# Shaping a minibinder against prophage pi1 protein 28

The target is prophage pi1 protein 28, or possibly one domain of it. Its binding site is largely helical, with a patch of leucines and phenylalanines bordered by polar and charged residues.

Target sequence: MDKVSTYERPKRTNAPMIKRAEKKEINMLSETKIRRNIETIEQKTCRLKNVIHAIKRQTELVELLEDKLQSGEIKKTDKFGAELTDRFSFFESNFNIPVGTLISLLKDNIEGNTTIASELVAKLGIEVE

Starting minibinder, 63 residues: PTEQERKDAKLREVMDDLEQAHAEGRITKEELLEGMKEAAELIDEGSPVGREAMKMLLNIAMQ

All structures and outcomes here come from computational prediction, and none has been confirmed by experiment. Each variant is made from the baseline, the best design so far, and compared with it.

## The face of helix 3

What does M62E do at the end of the binder's third helix? The variant is predicted to bind far worse. Met62 lies against the target's Arg57, Gln58, Leu61 and Phe88, whereas the glutamate variant has no reliable placement. Burying a charge beside leucine and phenylalanine probably costs more than the nearby arginine repays.

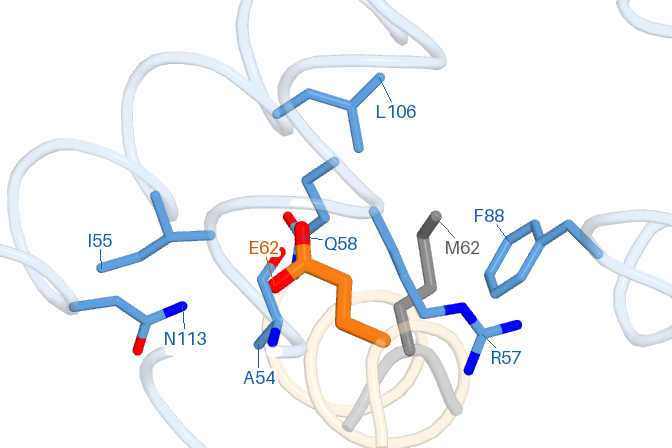
M62E overlaid on the earlier pose near target Arg57, Gln58 and Phe88, with the old side chain gray, the new one orange and target residues blue. These views use one predicted model apiece and draw its polar contacts as dashes; the text follows the consensus of the predictions, so the two can differ.

How do K55M, N59D and Q63Y fare together? Predicted binding is much worse, and the pose becomes uncertain. In the baseline, Lys55 forms a salt bridge with target Asp108, Asn59 hydrogen-bonds to target Gln58 and Asn113, and Gln63 touches target Asn50. Removing a positive charge and adding a negative one near Asp108 may hurt, but the mutations cannot be judged separately.

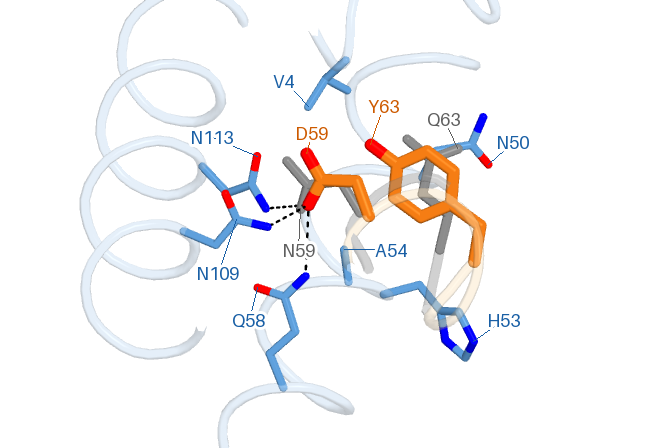
N59D and Q63Y near target Asn50, Gln58 and Asn113.

What about K55H alone? It is predicted to be very harmful, leaving no dependable pose. Besides pairing with target Asp108, the lysine rests along target Leu105 and Asn109. Histidine, shorter and mostly neutral, likely supplies neither the reach nor the charge.

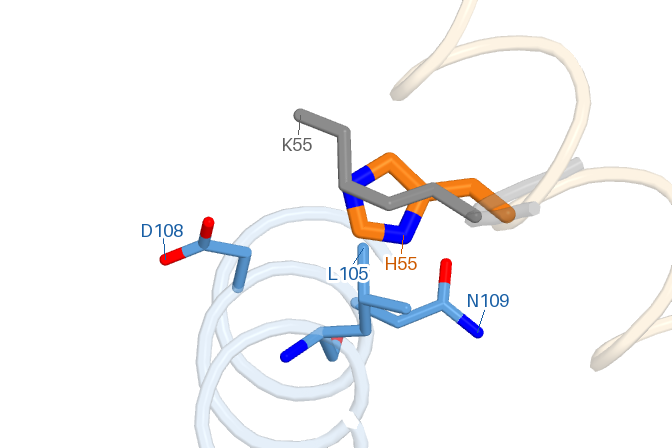
K55H beside target Leu105, Asp108 and Asn109.

One helical turn along, what follows from L58T? This variant is also expected to bind far worse and cannot be placed with confidence. Leu58 nestles among the target's Phe88, Phe91, Leu102, Leu105 and Leu106. A small, polar threonine would presumably underfill this oily pocket.

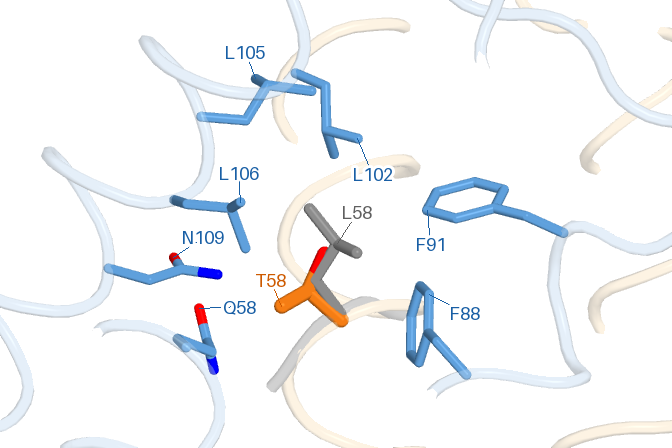
L58T overlaid on the earlier pose among target Phe88, Phe91, Leu102 and Leu105.

And if position 62 becomes aromatic, with M62F? The variant is predicted to bind better and becomes the baseline. Phe62 keeps methionine's neighbours, while the backbone hydrogen bond from binder Ala61 shifts from target Arg57 to Arg87. The rigid ring plausibly fills the same hydrophobic space more fully.

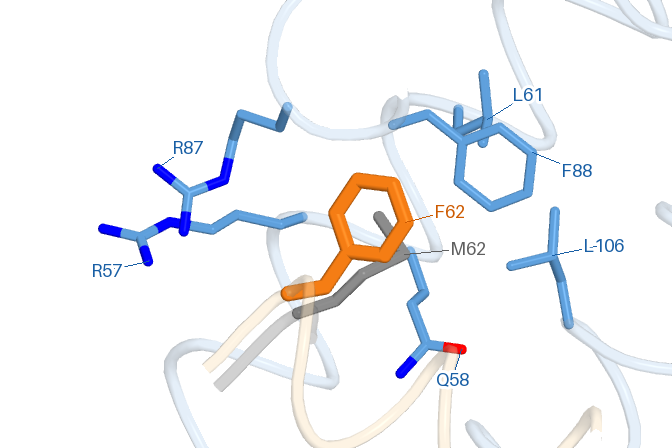
M62F beside target Arg57, Gln58, Leu61 and Phe88.

## Helix 2 and the edges of the interface

What happens when R12E, K29T and E45P arrive together? They are predicted to be helpful as a set, and all are carried forward. Position 12, in helix 1, has no lasting target contact either way. Loop position 45 only grazes the target before and after, with proline near its Phe95 and Ile97.

In helix 2, Thr29 removes a positive charge close to target Arg87, which gains a salt bridge with binder Glu30 and packing from binder Leu33. Relief of repulsion is a reasonable explanation, though no variant isolates it.

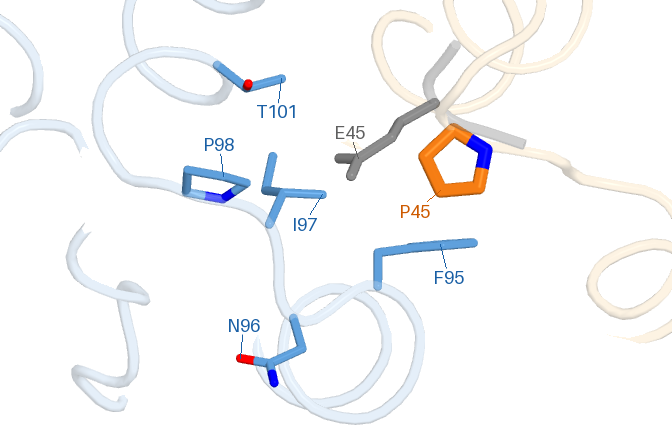
E45P near target Phe95, Ile97 and Pro98.

How does Q63Y behave on its own, at the binder's tip? It improves predicted binding and joins the baseline. Tyrosine preserves the contact with target Asn50 and the backbone hydrogen bond to Arg57, and also reaches target Ala54, perhaps because its ring covers more of that helix. Elsewhere, binder Ala23 settles against target Arg47. The earlier triple variant thus contained a mutation that can help in another setting.

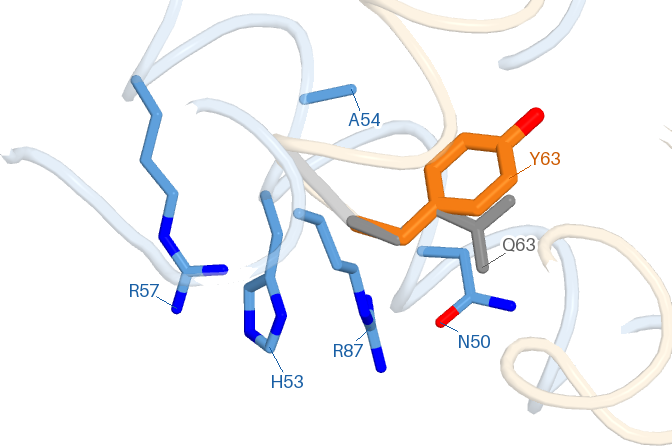
Q63Y beside target Asn50, Ala54 and Arg57.

What is the effect of E30Y in helix 2? Predicted binding is about the same, so the baseline keeps Glu30. Tyrosine gives up the salt bridge to target Arg87 and finds no stable partner, suggesting that this bridge contributes little.

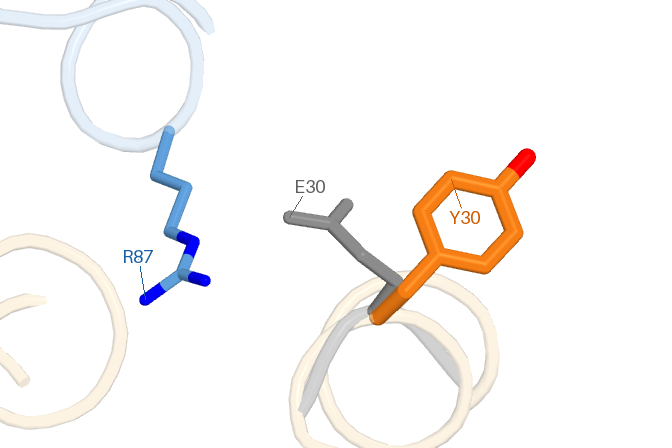
E30Y near target Arg87.

Where does combining T29D, F62M and Y63Q lead? The variant is predicted to bind worse and is set aside. Thr29 rests on target Arg87, whereas Asp29 merely brushes target Asn50. Met62 lacks the ring's contact with target Leu84, and Gln63 moves its backbone hydrogen bond from target Arg57 to His53. Undoing two favorable mutations could explain the decline, leaving the effect of Asp29 unknown.

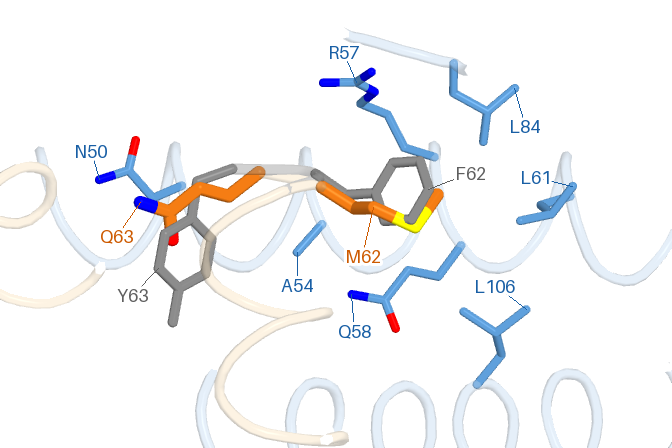
F62M and Y63Q near target Asn50, Arg57, Leu61 and Leu84.

What does a charge reversal in helix 2, K37E, bring? It is predicted to be harmless but no improvement, and Lys37 stays. Both side chains lean on target Phe90, so their carbon stems may matter more than their charges.

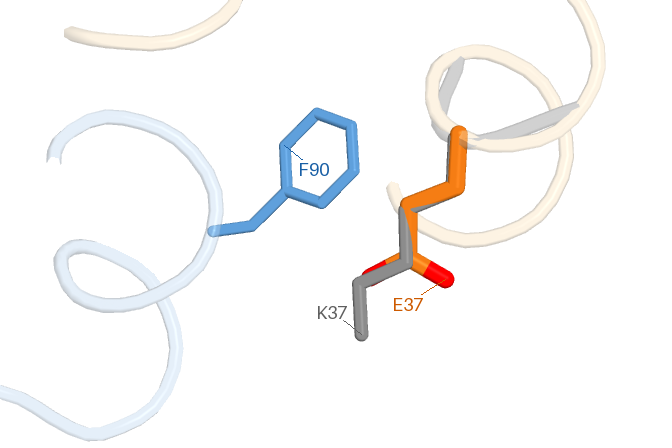
K37E beside target Phe90.

And the opposite reversal, E30R? Computed binding is again essentially unchanged, and the baseline stands. Arginine trades the salt bridge with target Arg87 for one with target Asp86, while sitting near Arg87's like charge. With acidic, aromatic and basic residues faring alike, this position appears permissive.

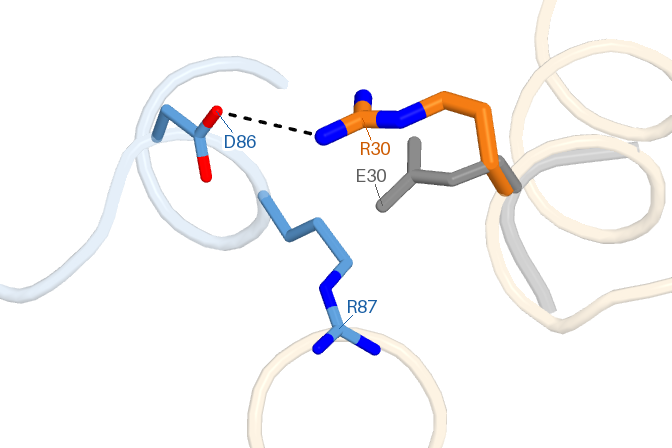
E30R near target Asp86 and Arg87.

## Helix 3 and its flanks

How does the design respond to I60D? It is predicted to bind far worse. The backbone hydrogen bond to target Arg87 survives, but binder Ala23, Thr29 and Lys55 lose their packing against target Arg47, Arg87 and Asn109, respectively. The local contact does not explain the drop. Aspartate, a poor helix former, may unsettle the end of helix 3.

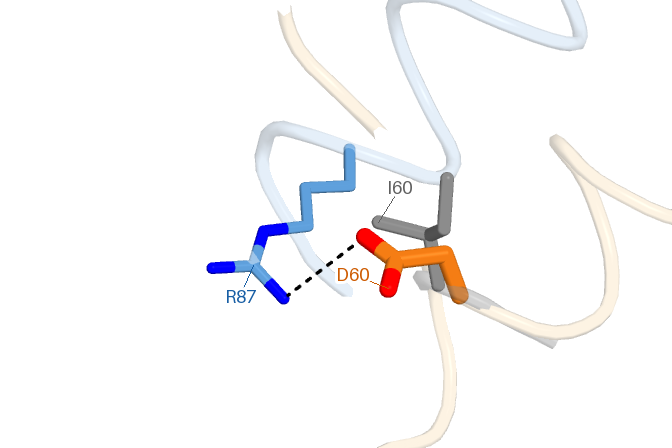
I60D beside target Arg87.

What comes of E24L, L57M and N59H in combination? They are predicted to be strongly harmful, with no trustworthy pose. In the baseline, Glu24 in helix 1 makes a backbone hydrogen bond to target Gln43, Leu57 covers target Phe90 and Phe95, and Asn59 hydrogen-bonds to target Gln58, Asn109 and Asn113. Histidine might disrupt that network, although either other mutation could contribute.

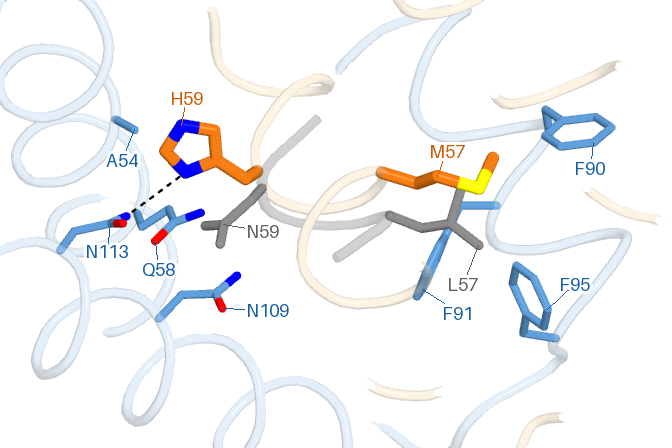
N59H and L57M near target Gln58, Phe90, Phe95 and Asn113.

What if M54R, A61V and F62W are made at once? Modelled binding is much worse, and no clear arrangement emerges. Met54 normally meets target Phe91, Phe95 and Leu105, an unpromising setting for a charge. Ala61 fits against target Arg87 and Phe88, next to Phe62's pocket, so valine or tryptophan could cause crowding. These possibilities remain entangled.

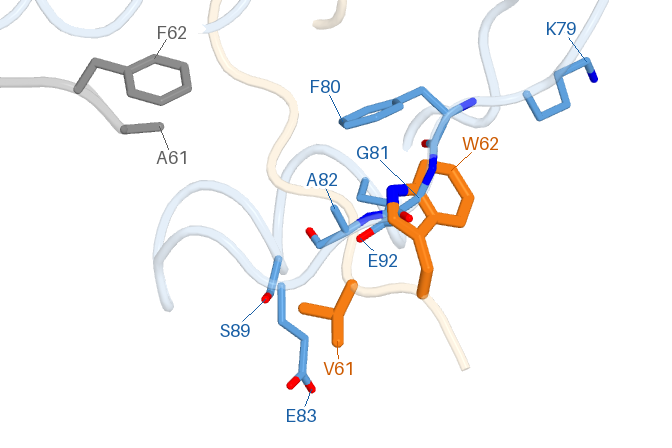
F62W and A61V overlaid on the earlier pose, with target Phe80, Ser89 and Glu92.

How about M54V, K55E and F62M? This variant is predicted to bind far worse, without a convincing pose. Valine shortens the reach toward target Phe91 and Phe95, glutamate would face target Asp108 with a like charge, and methionine replaces the favored ring. Each is a plausible cost.

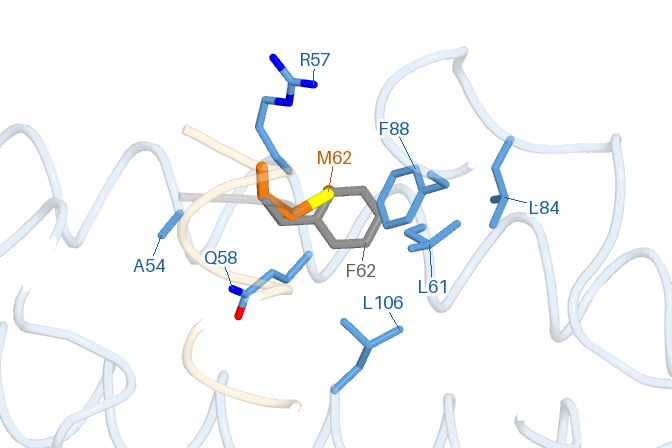
F62M near target Arg57, Leu61, Leu84 and Phe88.

What does a neutral, polar side chain do at position 62, as in F62Q? The mutation is predicted to be very harmful. Glutamine lies along target Ala54, Arg57 and Gln58 and makes a backbone hydrogen bond to His53, but leaves target Leu61, Leu84 and Phe88 behind. Taken with M62E, this suggests that the position needs hydrophobic contact, and that avoiding a charge is not enough.

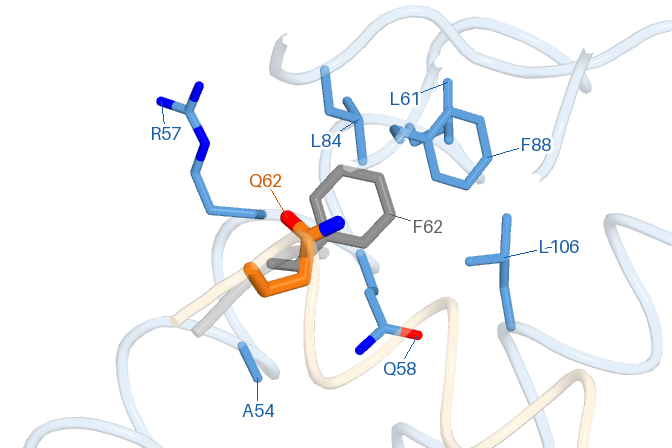
F62Q among target Ala54, Arg57, Leu61 and Phe88.

## The whole interface

The best design carries R12E, K29T, E45P, M62F and Q63Y. It is predicted to bind far better than the start, with a confidently modelled interface.

Final sequence: PTEQERKDAKLEEVMDDLEQAHAEGRITTEELLEGMKEAAELIDPGSPVGREAMKMLLNIAFY

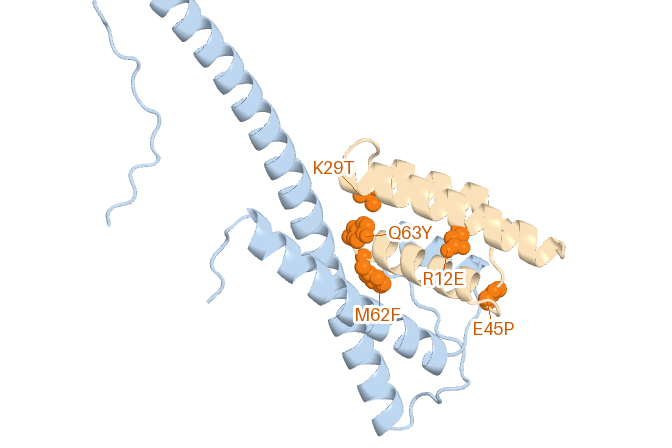
The final complex, with the target pale blue, the binder pale orange and side chains that differ from the start as orange spheres.

The predictions favor a binder whose third helix carries the interface. Leu58 fills the pocket around target Phe88 and Phe91, Phe62 reaches target Leu61 and Leu84, and Tyr63 covers target Asn50 and Ala54. A long, positive Lys55 suits target Asp108. The binder's hydrophobic Met54 and Leu57, small Ala61 and hydrogen-bonding Asn59 also seem worth keeping, though they are changed only in combinations.

Helix 2 looks more forgiving at positions 30 and 37, while a neutral residue at 29 may suit target Arg87. The predictions argue against polar or charged replacements at binder positions 58 and 62, against losing the lysine at 55, and against aspartate at 60.